# Shaping a nanobody against shikimate kinase

The binder covered a mostly helical surface of a bacterial shikimate kinase, where charged side chains lay among small hydrophobic patches. All structures were computed, and each effect on binding was judged from a prediction of the interface, not measured.

Target: MINISFIGMAACGKSTIGKAVANKIGVSFVDTDLLIEQKHEATLEEIKNKYDYKFVRDEEEKVILGLNSSNRIISTGGSAVYSAKSMEHLKKFSKVIYINTPLEIIMERIDIDQKRGLAVPEGMSIPEIYSEREPMYQKYCETILDGSKTIDQLVDETIKQLHE

Starting nanobody: QVQLQESGGGLVQAGGSLRLSCAASGRTFSLAVMGWFRQAPGKEREFVAAISLSGGSTYDADSVKGRFAISRDNAKNTVYLQMNSLKPEDTAVYYCAADHYYLAPNELYLYDYWGQGTQVTVSS

This is the structural model for those sequences.
């Protein structure tokens, strides 16, 4: 039974890497952000603008708590680590992997992809969010991967984690 | 689910131009990238160009840089490939593709959604 959960900052690469791993090993891929968007038939940005970012966090917690051991790769939103319940639940049945991508790469990717699905409070910069969340990602993860590596390298390293 | 429909293919003389269109329909609100791939007879499918649907950033294969330009019309959920200075080696079936993630726009195995393809034939 294969169950991996990726955590990390928005734009760290966790969804792309998770999808690539799932494709290579023949399991399903789940992105909790997409599940929320599908439920509401709207982008995360639209949902956040209609309600607030706390509502998006509550919806993510509900989605995560509904996941189980199902032979799949899970990518979580960047703020999933704010829910201790969510993180403890994922740890029960999956290997939690932190994709640690350097801040400068995160900022470059956000500029290219235009803040899609990213909730950035007006008074809080990306570097401040990164600094606040980094110790939380380290707290909950079992393994850390260097997000500056290529997709192929990170896929291979993830698969090695399955074999110990 | 997302459906992709290419149009605009055909026969054109070397040195000529052609404009391909790809319309996306269905649950398009979560797409992040659309792009073009092509497959010549007896060859592997290869990347041509991609565009970020939110930021508009483009990425072109070296073999078409300066000759092809990808663009978008988000109101119509459509992307275009303007092909100029066409050469016989551009002859291929051109496929539209789309995905939820932009990070590796040139990696064909990462695209979830594909059109059926449109033939481009460049003569003499």
């Amino acid at each position: 039974m294969i169950n991996i959960s990726f955590i990390g900052m928005a734009a760290c690469g966790k969804s792309t890497i998770g999808k690539a791993v799932a494709n290579k090993i023949g399991v399903s891929f789940v992105d909790t952000d997409l599940l929320i968007e599908q439920k509401h038939e709207a982008t995360l940005e639209e949902i956040k603008n209609k309600y607030d970012y706390k509502f998006v966090r509550d919806e993510e917690e509900k989605v995560i708590l509904g996941l189980n051991s199902s032979n799949r790769i899970i990518s979580t939103g960047g703020s999933a680590v704010y829910s201790a319940k969510s993180m403890e639940h994922l740890k029960k049945f999956s290997k939690v992997i932190y994709i640690n991508t350097p801040l400068e790469i995160i900022m470059e990717r956000i500029d290219i992809d235009q803040k899609r699905g990213l909730a950035v409070p007006e008074g809080m910069s990306i570097p401040e969010i990164y600094s606040e969340r980094e110790p939380m990602y380290q707290k909950y993860c079992e393994t850390i991967l260097d997000g500056s590596k290529t997709i192929d390298q990170l896929v291979d390293e993830t698969i090695k984690q399955l074999h110990e | 689910q997302v459906q992709l429909q290419e149009s605009g293919g055909g026969l054109v003389q070397a040195g000529g131009s052609l404009r391909l269109s790809c319309a996306a329909s269905g649950r398009t609100f979560s797409l992040a990238v659309m792009g073009w791939f092509r497959q010549a007879p007896g060859k592997e499918r290869e990347f041509v160009a991609a565009i970020s649907l939110s930021g508009g950033s483009t990425y072109d294969a070296d073999s078409v840089k300066g000759r092809f330009a990808i663009s978008r019309d988000n109101a119509k959920n459509t992307v275009y490939l303007q092909m100029n200075s066409l050469k016989p080696e551009d002859t291929a079936v051109y496929y539209c593709a789309a995905d939820h993630y932009y990070l590796a726009p040139n990696e064909l195995y990462l695209y979830d959604y594909w059109g059926q393809g449109t033939q481009v034939t460049v003569s003499s």

Numbering is sequential along each chain, not by an antibody scheme. The binder's CDR1 lay against target Glu37, Glu41 and Ala42, its CDR2 near Ile112, and its CDR3 around Thr16, Lys19 and Ala20. Each trial modified the parent, meaning the best design so far.

## 1. S54R+Y102W

Binder Ser54 grazed target Asp113 and Gln114, while Tyr102 rested on target Ile112. The prediction was that this variant might well bind more tightly than the parent, and both replacements were kept.

Trp102 covered target Asp113 as well as Ile112, whereas Arg54 approached the like charge of target Arg116. The broader ring plausibly helped, though neither replacement was tested alone.

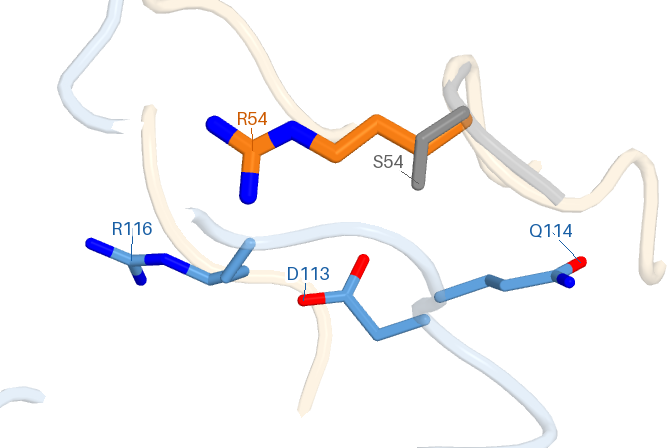
S54R is shown with the old side chain gray, the new one orange, and target Asp113, Gln114 and Arg116 blue. Each close-up shows one of several predicted models, with close polar atoms joined by dashes; some don't hold up in repeat predictions, and the text doesn't count them.

## 2. F29K+W102F+L110D

Binder Phe29 lay against target Glu37, Glu41 and Ala42, and Trp102 against Ile112 and Asp113. Binder Leu110 touched target Lys19 and Ala20, its backbone hydrogen-bonding to the lysine. The mutant was expected to bind far less avidly than the parent.

It could not be placed reliably on the target. Lost hydrophobic surface may have outweighed any attraction from the new charges.

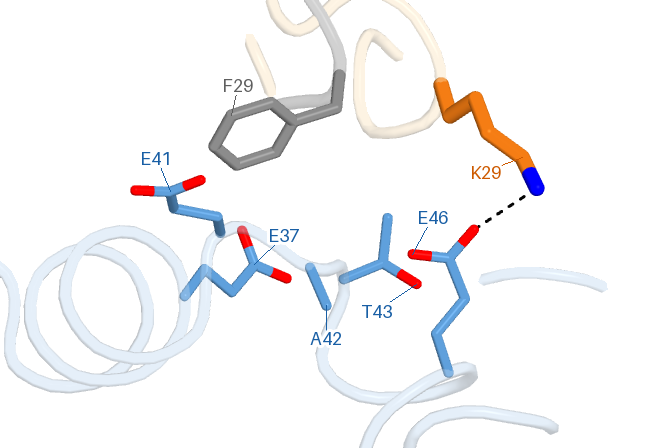
F29K is shown with target Glu37, Glu41 and Ala42.

## 3. S57T+L103Y+D112E

Binder Ser57 brushed target Ile112, Leu103 sat against target Thr16 and Arg109, and Asp112 formed a salt bridge with target Lys19. With these replacements, predicted binding stayed about level, and the parent was retained.

Thr57 settled against target Ile112, Tyr103 additionally reached target Gly13 and Ile151, and Glu112 preserved the bridge. Losses elsewhere, including binder Leu110's backbone hydrogen bond, perhaps cancelled these gains.

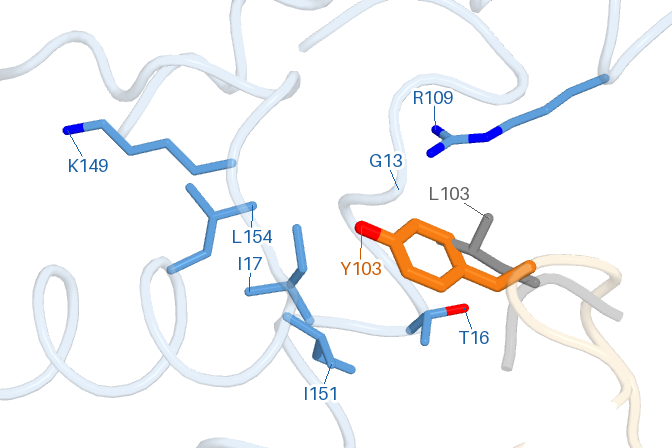
L103Y is shown with target Gly13, Thr16, Arg109 and Ile151.

## 4. S30G+L110R

Binder Ser30 skimmed target Leu34 and Glu37, while Leu110 lay over target Lys19 and Ala20. The pair registered as a large predicted regression from the parent.

No dependable binding arrangement emerged. Arginine may have been a poor substitute for a compact hydrophobic group beside a lysine, although glycine could also have loosened CDR1.

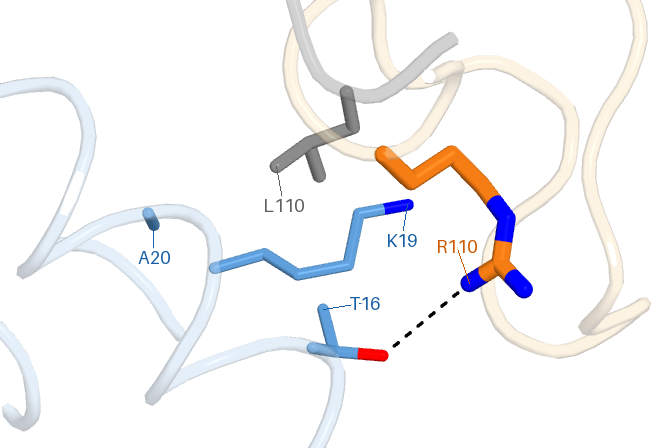
L110R is shown with target Thr16, Lys19 and Ala20.

## 5. L103Q+A104W+L110Y

Binder Leu103 touched target Thr16 and Arg109, Ala104 just reached target Thr16 and Ile151, and Leu110 met target Lys19 and Ala20. As modelled, this variant might well bind far less tightly than the parent.

Its position on the target was uncertain. Removing two leucines while adding two bulky rings may have spoiled the fit of CDR3.

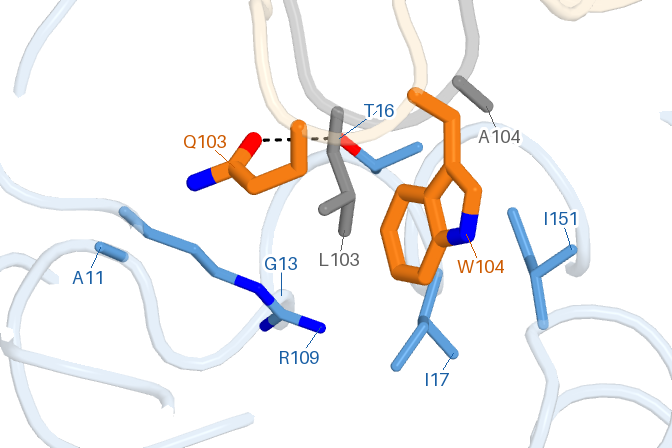
L103Q+A104W is shown with target Thr16, Arg109 and Ile151.

## 6. S30A+G55P+L103V

Binder Ser30 made slight contact with target Leu34 and Glu37, as did Gly55 with target Ile112 and Asp113. Binder Leu103 spanned target Thr16 and Arg109. The mutant was predicted to bind much less avidly than the parent.

Ala30 remained peripheral, Pro55 had no lasting contact, and Val103 touched target Thr16 and Lys19 but not Arg109. Binder Trp102 left target Ile112, and Leu110 lost its hydrogen bond. The shorter valine or the rigid proline may have shifted the binder.

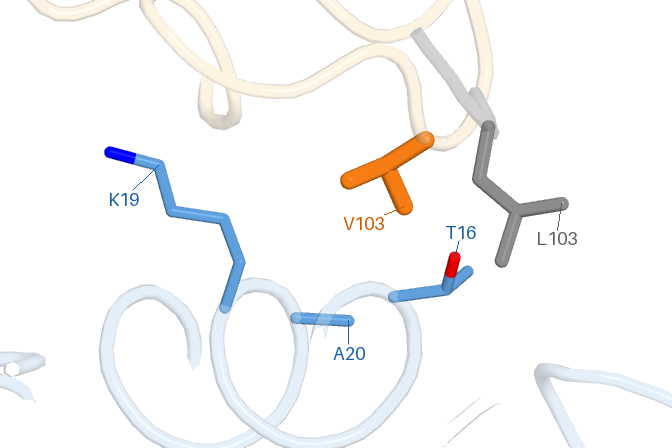
L103V is shown with target Thr16, Lys19 and Ala20, with the old binder overlaid on the new pose.

## 7. A32S+L103R

Binder Ala32 grazed target Asp113, and Leu103 rested on target Thr16 and Arg109. When both were replaced, computed binding dropped sharply.

Ser32 and Arg103 kept those neighbours, but Arg103 brought a positive charge close to target Arg109. Repulsion was a likely cause, though the serine's share was unknown.

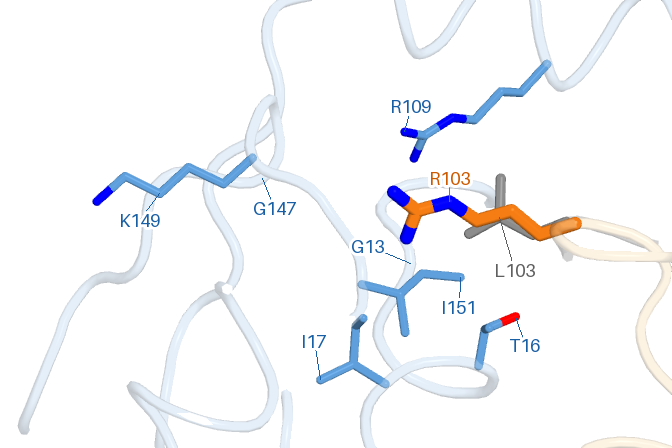
L103R is shown with target Thr16, Arg109 and Ile151.

## 8. S52I+S57G+L108E

Binder Ser52 lightly touched target Ile112 and Asp113, Ser57 brushed the same isoleucine, and Leu108 had no consistent target contact. The set registered as a large predicted improvement and became the new parent.

The contacts did not explain this: Ile52 still only grazed the target, and neither Gly57 nor Glu108 engaged it steadily. An effect on loop shape was possible, but no single replacement could be credited.

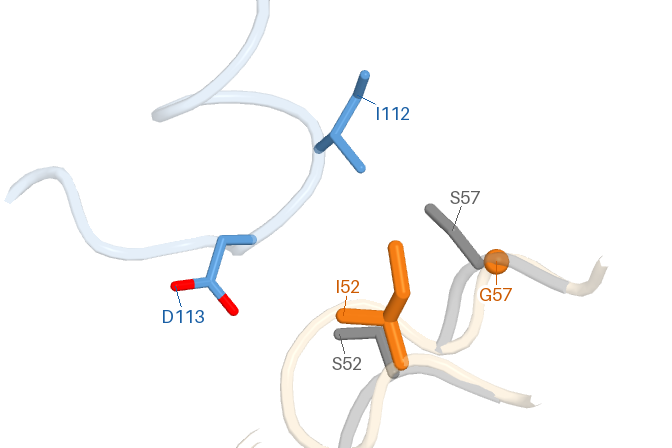
S52I+S57G is shown with target Ile112 and Asp113.

## 9. D99W+L103Q

Binder Asp99 formed a salt bridge with target Lys19, and Leu103 met target Thr16 and Arg109. The calculation suggested that this variant might well bind far less tightly than the parent.

Trp99 lay against target Thr16 and Lys19, while Gln103 kept leucine's partners. The lysine lost this salt bridge, its contact with binder Tyr101 and its hydrogen bond to binder Leu110. That disruption probably mattered, though glutamine's polarity may have contributed.

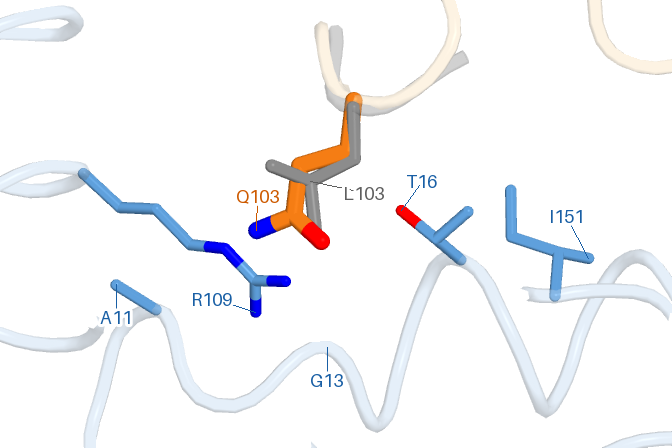
L103Q is shown with target Gly13, Thr16 and Arg109.

## 10. H100R+Y101W+Y109F

Binder His100 touched target Leu34, and Tyr109 touched target Ala20 and Asn23. Binder Tyr101 nestled among target Ser15, Lys19, Phe29 and Asp31, hydrogen-bonding to the aspartate. The mutant was expected to bind far less avidly than the parent.

The complex was too uncertain to interpret. One possibility was that the site around Tyr101 required tyrosine's particular shape and hydroxyl.

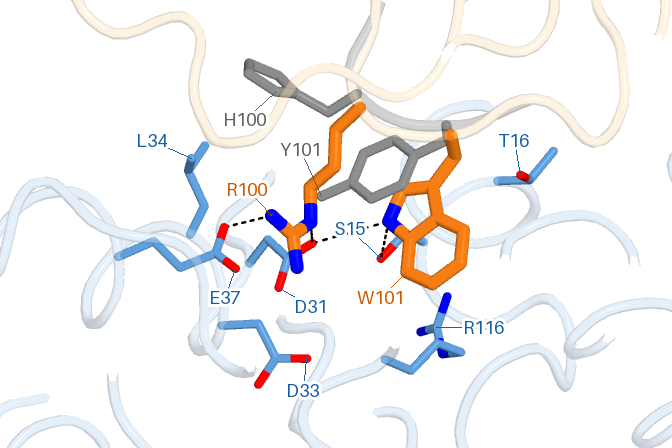
H100R+Y101W is shown with target Ser15, Asp31 and Leu34.

## 11. I52S+W102Y

Binder Ile52 skimmed target Ile112 and Asp113, while Trp102 now covered both of these and target Arg109. When the starting residues were restored, predicted binding fell steeply.

Ser52 remained marginal, Tyr102 held only Ile112, and binder Arg54 lost contact with target Asp113 and Lys115. This supported a role for the larger ring without separating it from position 52.

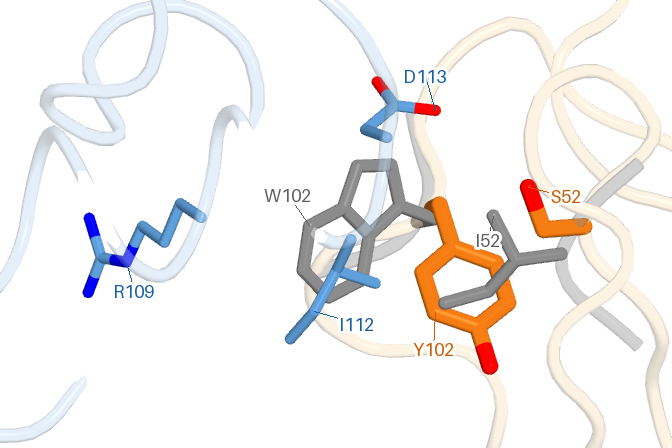
I52S+W102Y is shown with target Arg109, Ile112 and Asp113.

## 12. H100L+Y101M+L103W

Binder His100 met target Leu34, Tyr101 hydrogen-bonded to target Asp31 beside Ser15, Lys19 and Phe29, and Leu103 touched target Thr16 and Arg109. The combination amounted to a large computed regression from the parent.

No trustworthy placement was found. Methionine lacked tyrosine's ring and hydroxyl, and tryptophan may have crowded position 103.

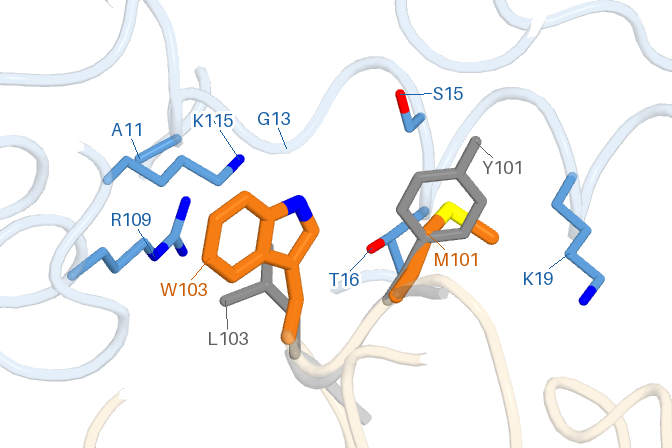
Y101M+L103W is shown with target Ser15, Thr16, Lys19 and Arg109.

## 13. F29P+G55L

Binder Phe29 rested on target Glu37, Glu41 and Ala42, while Gly55 grazed target Ile112, Asp113 and Gln114. As modelled, this variant might well bind less tightly than the parent.

Pro29 met target Leu34 and Gln38 instead, and binder Arg27 switched its salt bridge from target Glu41 to Glu46. Leu55 pressed against target Asp113 and Gln114, with a backbone hydrogen bond to the former. Rearranging CDR1 may have cost more than CDR2 gained.

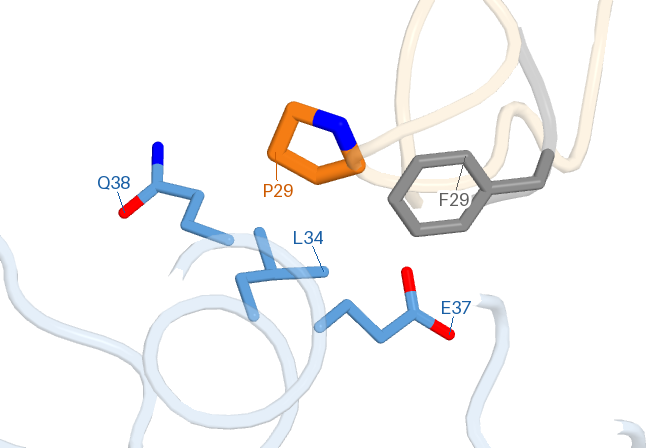
F29P is shown with target Leu34, Glu37 and Gln38, with the old binder overlaid on the new pose.

## 14. L110P+D112S

Both binder residues held target Lys19: Asp112 through a salt bridge, and Leu110 through its backbone and a side chain that also touched Ala20. The mutant was predicted to bind less avidly than the parent.

Pro110 kept the backbone hydrogen bond but lost the packing, and Ser112 offered a hydrogen bond in place of the salt bridge. Either change could have loosened the hold on the lysine.

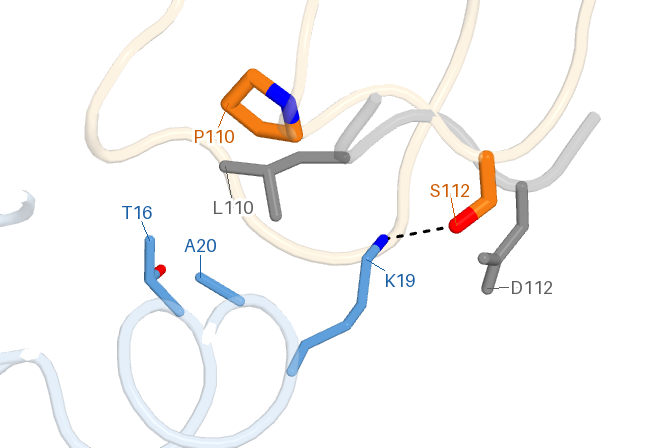
L110P+D112S is shown with target Thr16, Lys19 and Ala20.

## 15. L103Y+Y109I

Binder Leu103 lay against target Thr16 and Arg109, and binder Tyr109 against target Ala20 and Asn23. With both replaced, predicted binding went down sharply.

Tyr103 added target Ala11 and Gly13 and a hydrogen bond to Arg116. Ile109 kept Asn23, gaining a backbone hydrogen bond to it, but lost Ala20. Binder Arg27 also lost its bridge to target Glu41. Since L103Y had been tolerated in trial 3, suspicion fell on Y109I, although the parent and accompanying replacements differed.

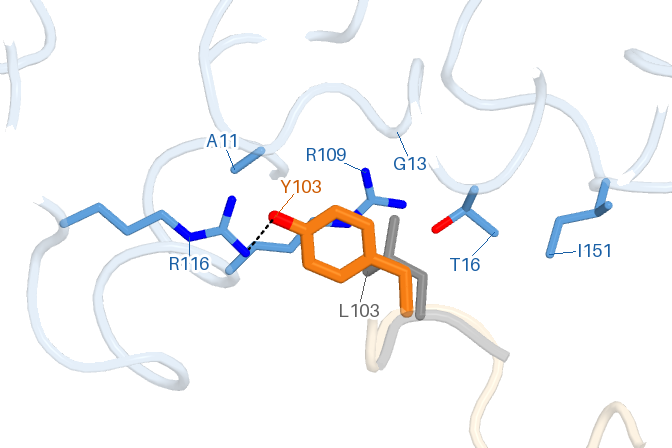
L103Y is shown with target Ala11, Gly13, Thr16, Arg109 and Arg116.

## What this target wanted from a binder

The best design came from trial 8 and carried S52I+S54R+S57G+Y102W+L108E. It was predicted to bind far better than the start, with a confidently modelled interface.

Final nanobody: QVQLQESGGGLVQAGGSLRLSCAASGRTFSLAVMGWFRQAPGKEREFVAAIILRGGGTYDADSVKGRFAISRDNAKNTVYLQMNSLKPEDTAVYYCAADHYWLAPNEEYLYDYWGQGTQVTVSS

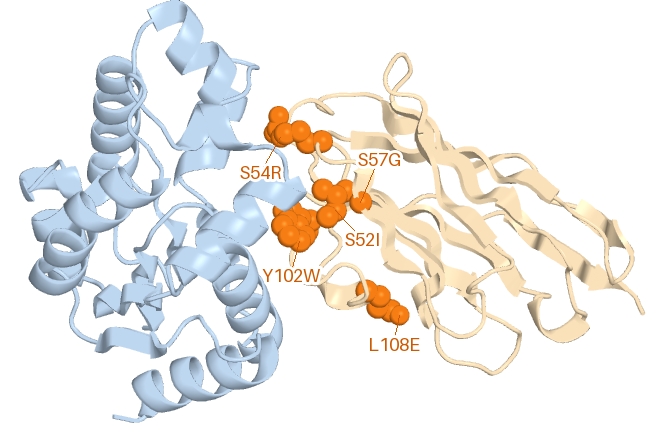
The final complex is shown with the target pale blue, the binder pale orange, and side chains that differ from the start as orange spheres.

The predictions favored a CDR3 that surrounded target Lys19, with acidic side chains at binder positions 99 and 112, leucine at 110, and a tyrosine at 101 that also hydrogen-bonded to target Asp31. They favored leucine at 103 against target Thr16 and Arg109, and aromatic rings at three further patches: Phe29 by target Glu41, Trp102 over target Ile112 and Asp113, and Tyr109 by target Ala20 and Asn23. Binder Arg54 ended up against target Asp113, Gln114 and Lys115, while Ile52, Gly57 and Glu108 were favored as a group despite scant contact.

The predictions disfavored variants that weakened the network around Lys19, put positive charge beside target Arg109, or replaced binder Tyr101 or Leu110. Extra contacts alone did not ensure a gain. Because every trial combined replacements, these preferences for individual positions remained inferences.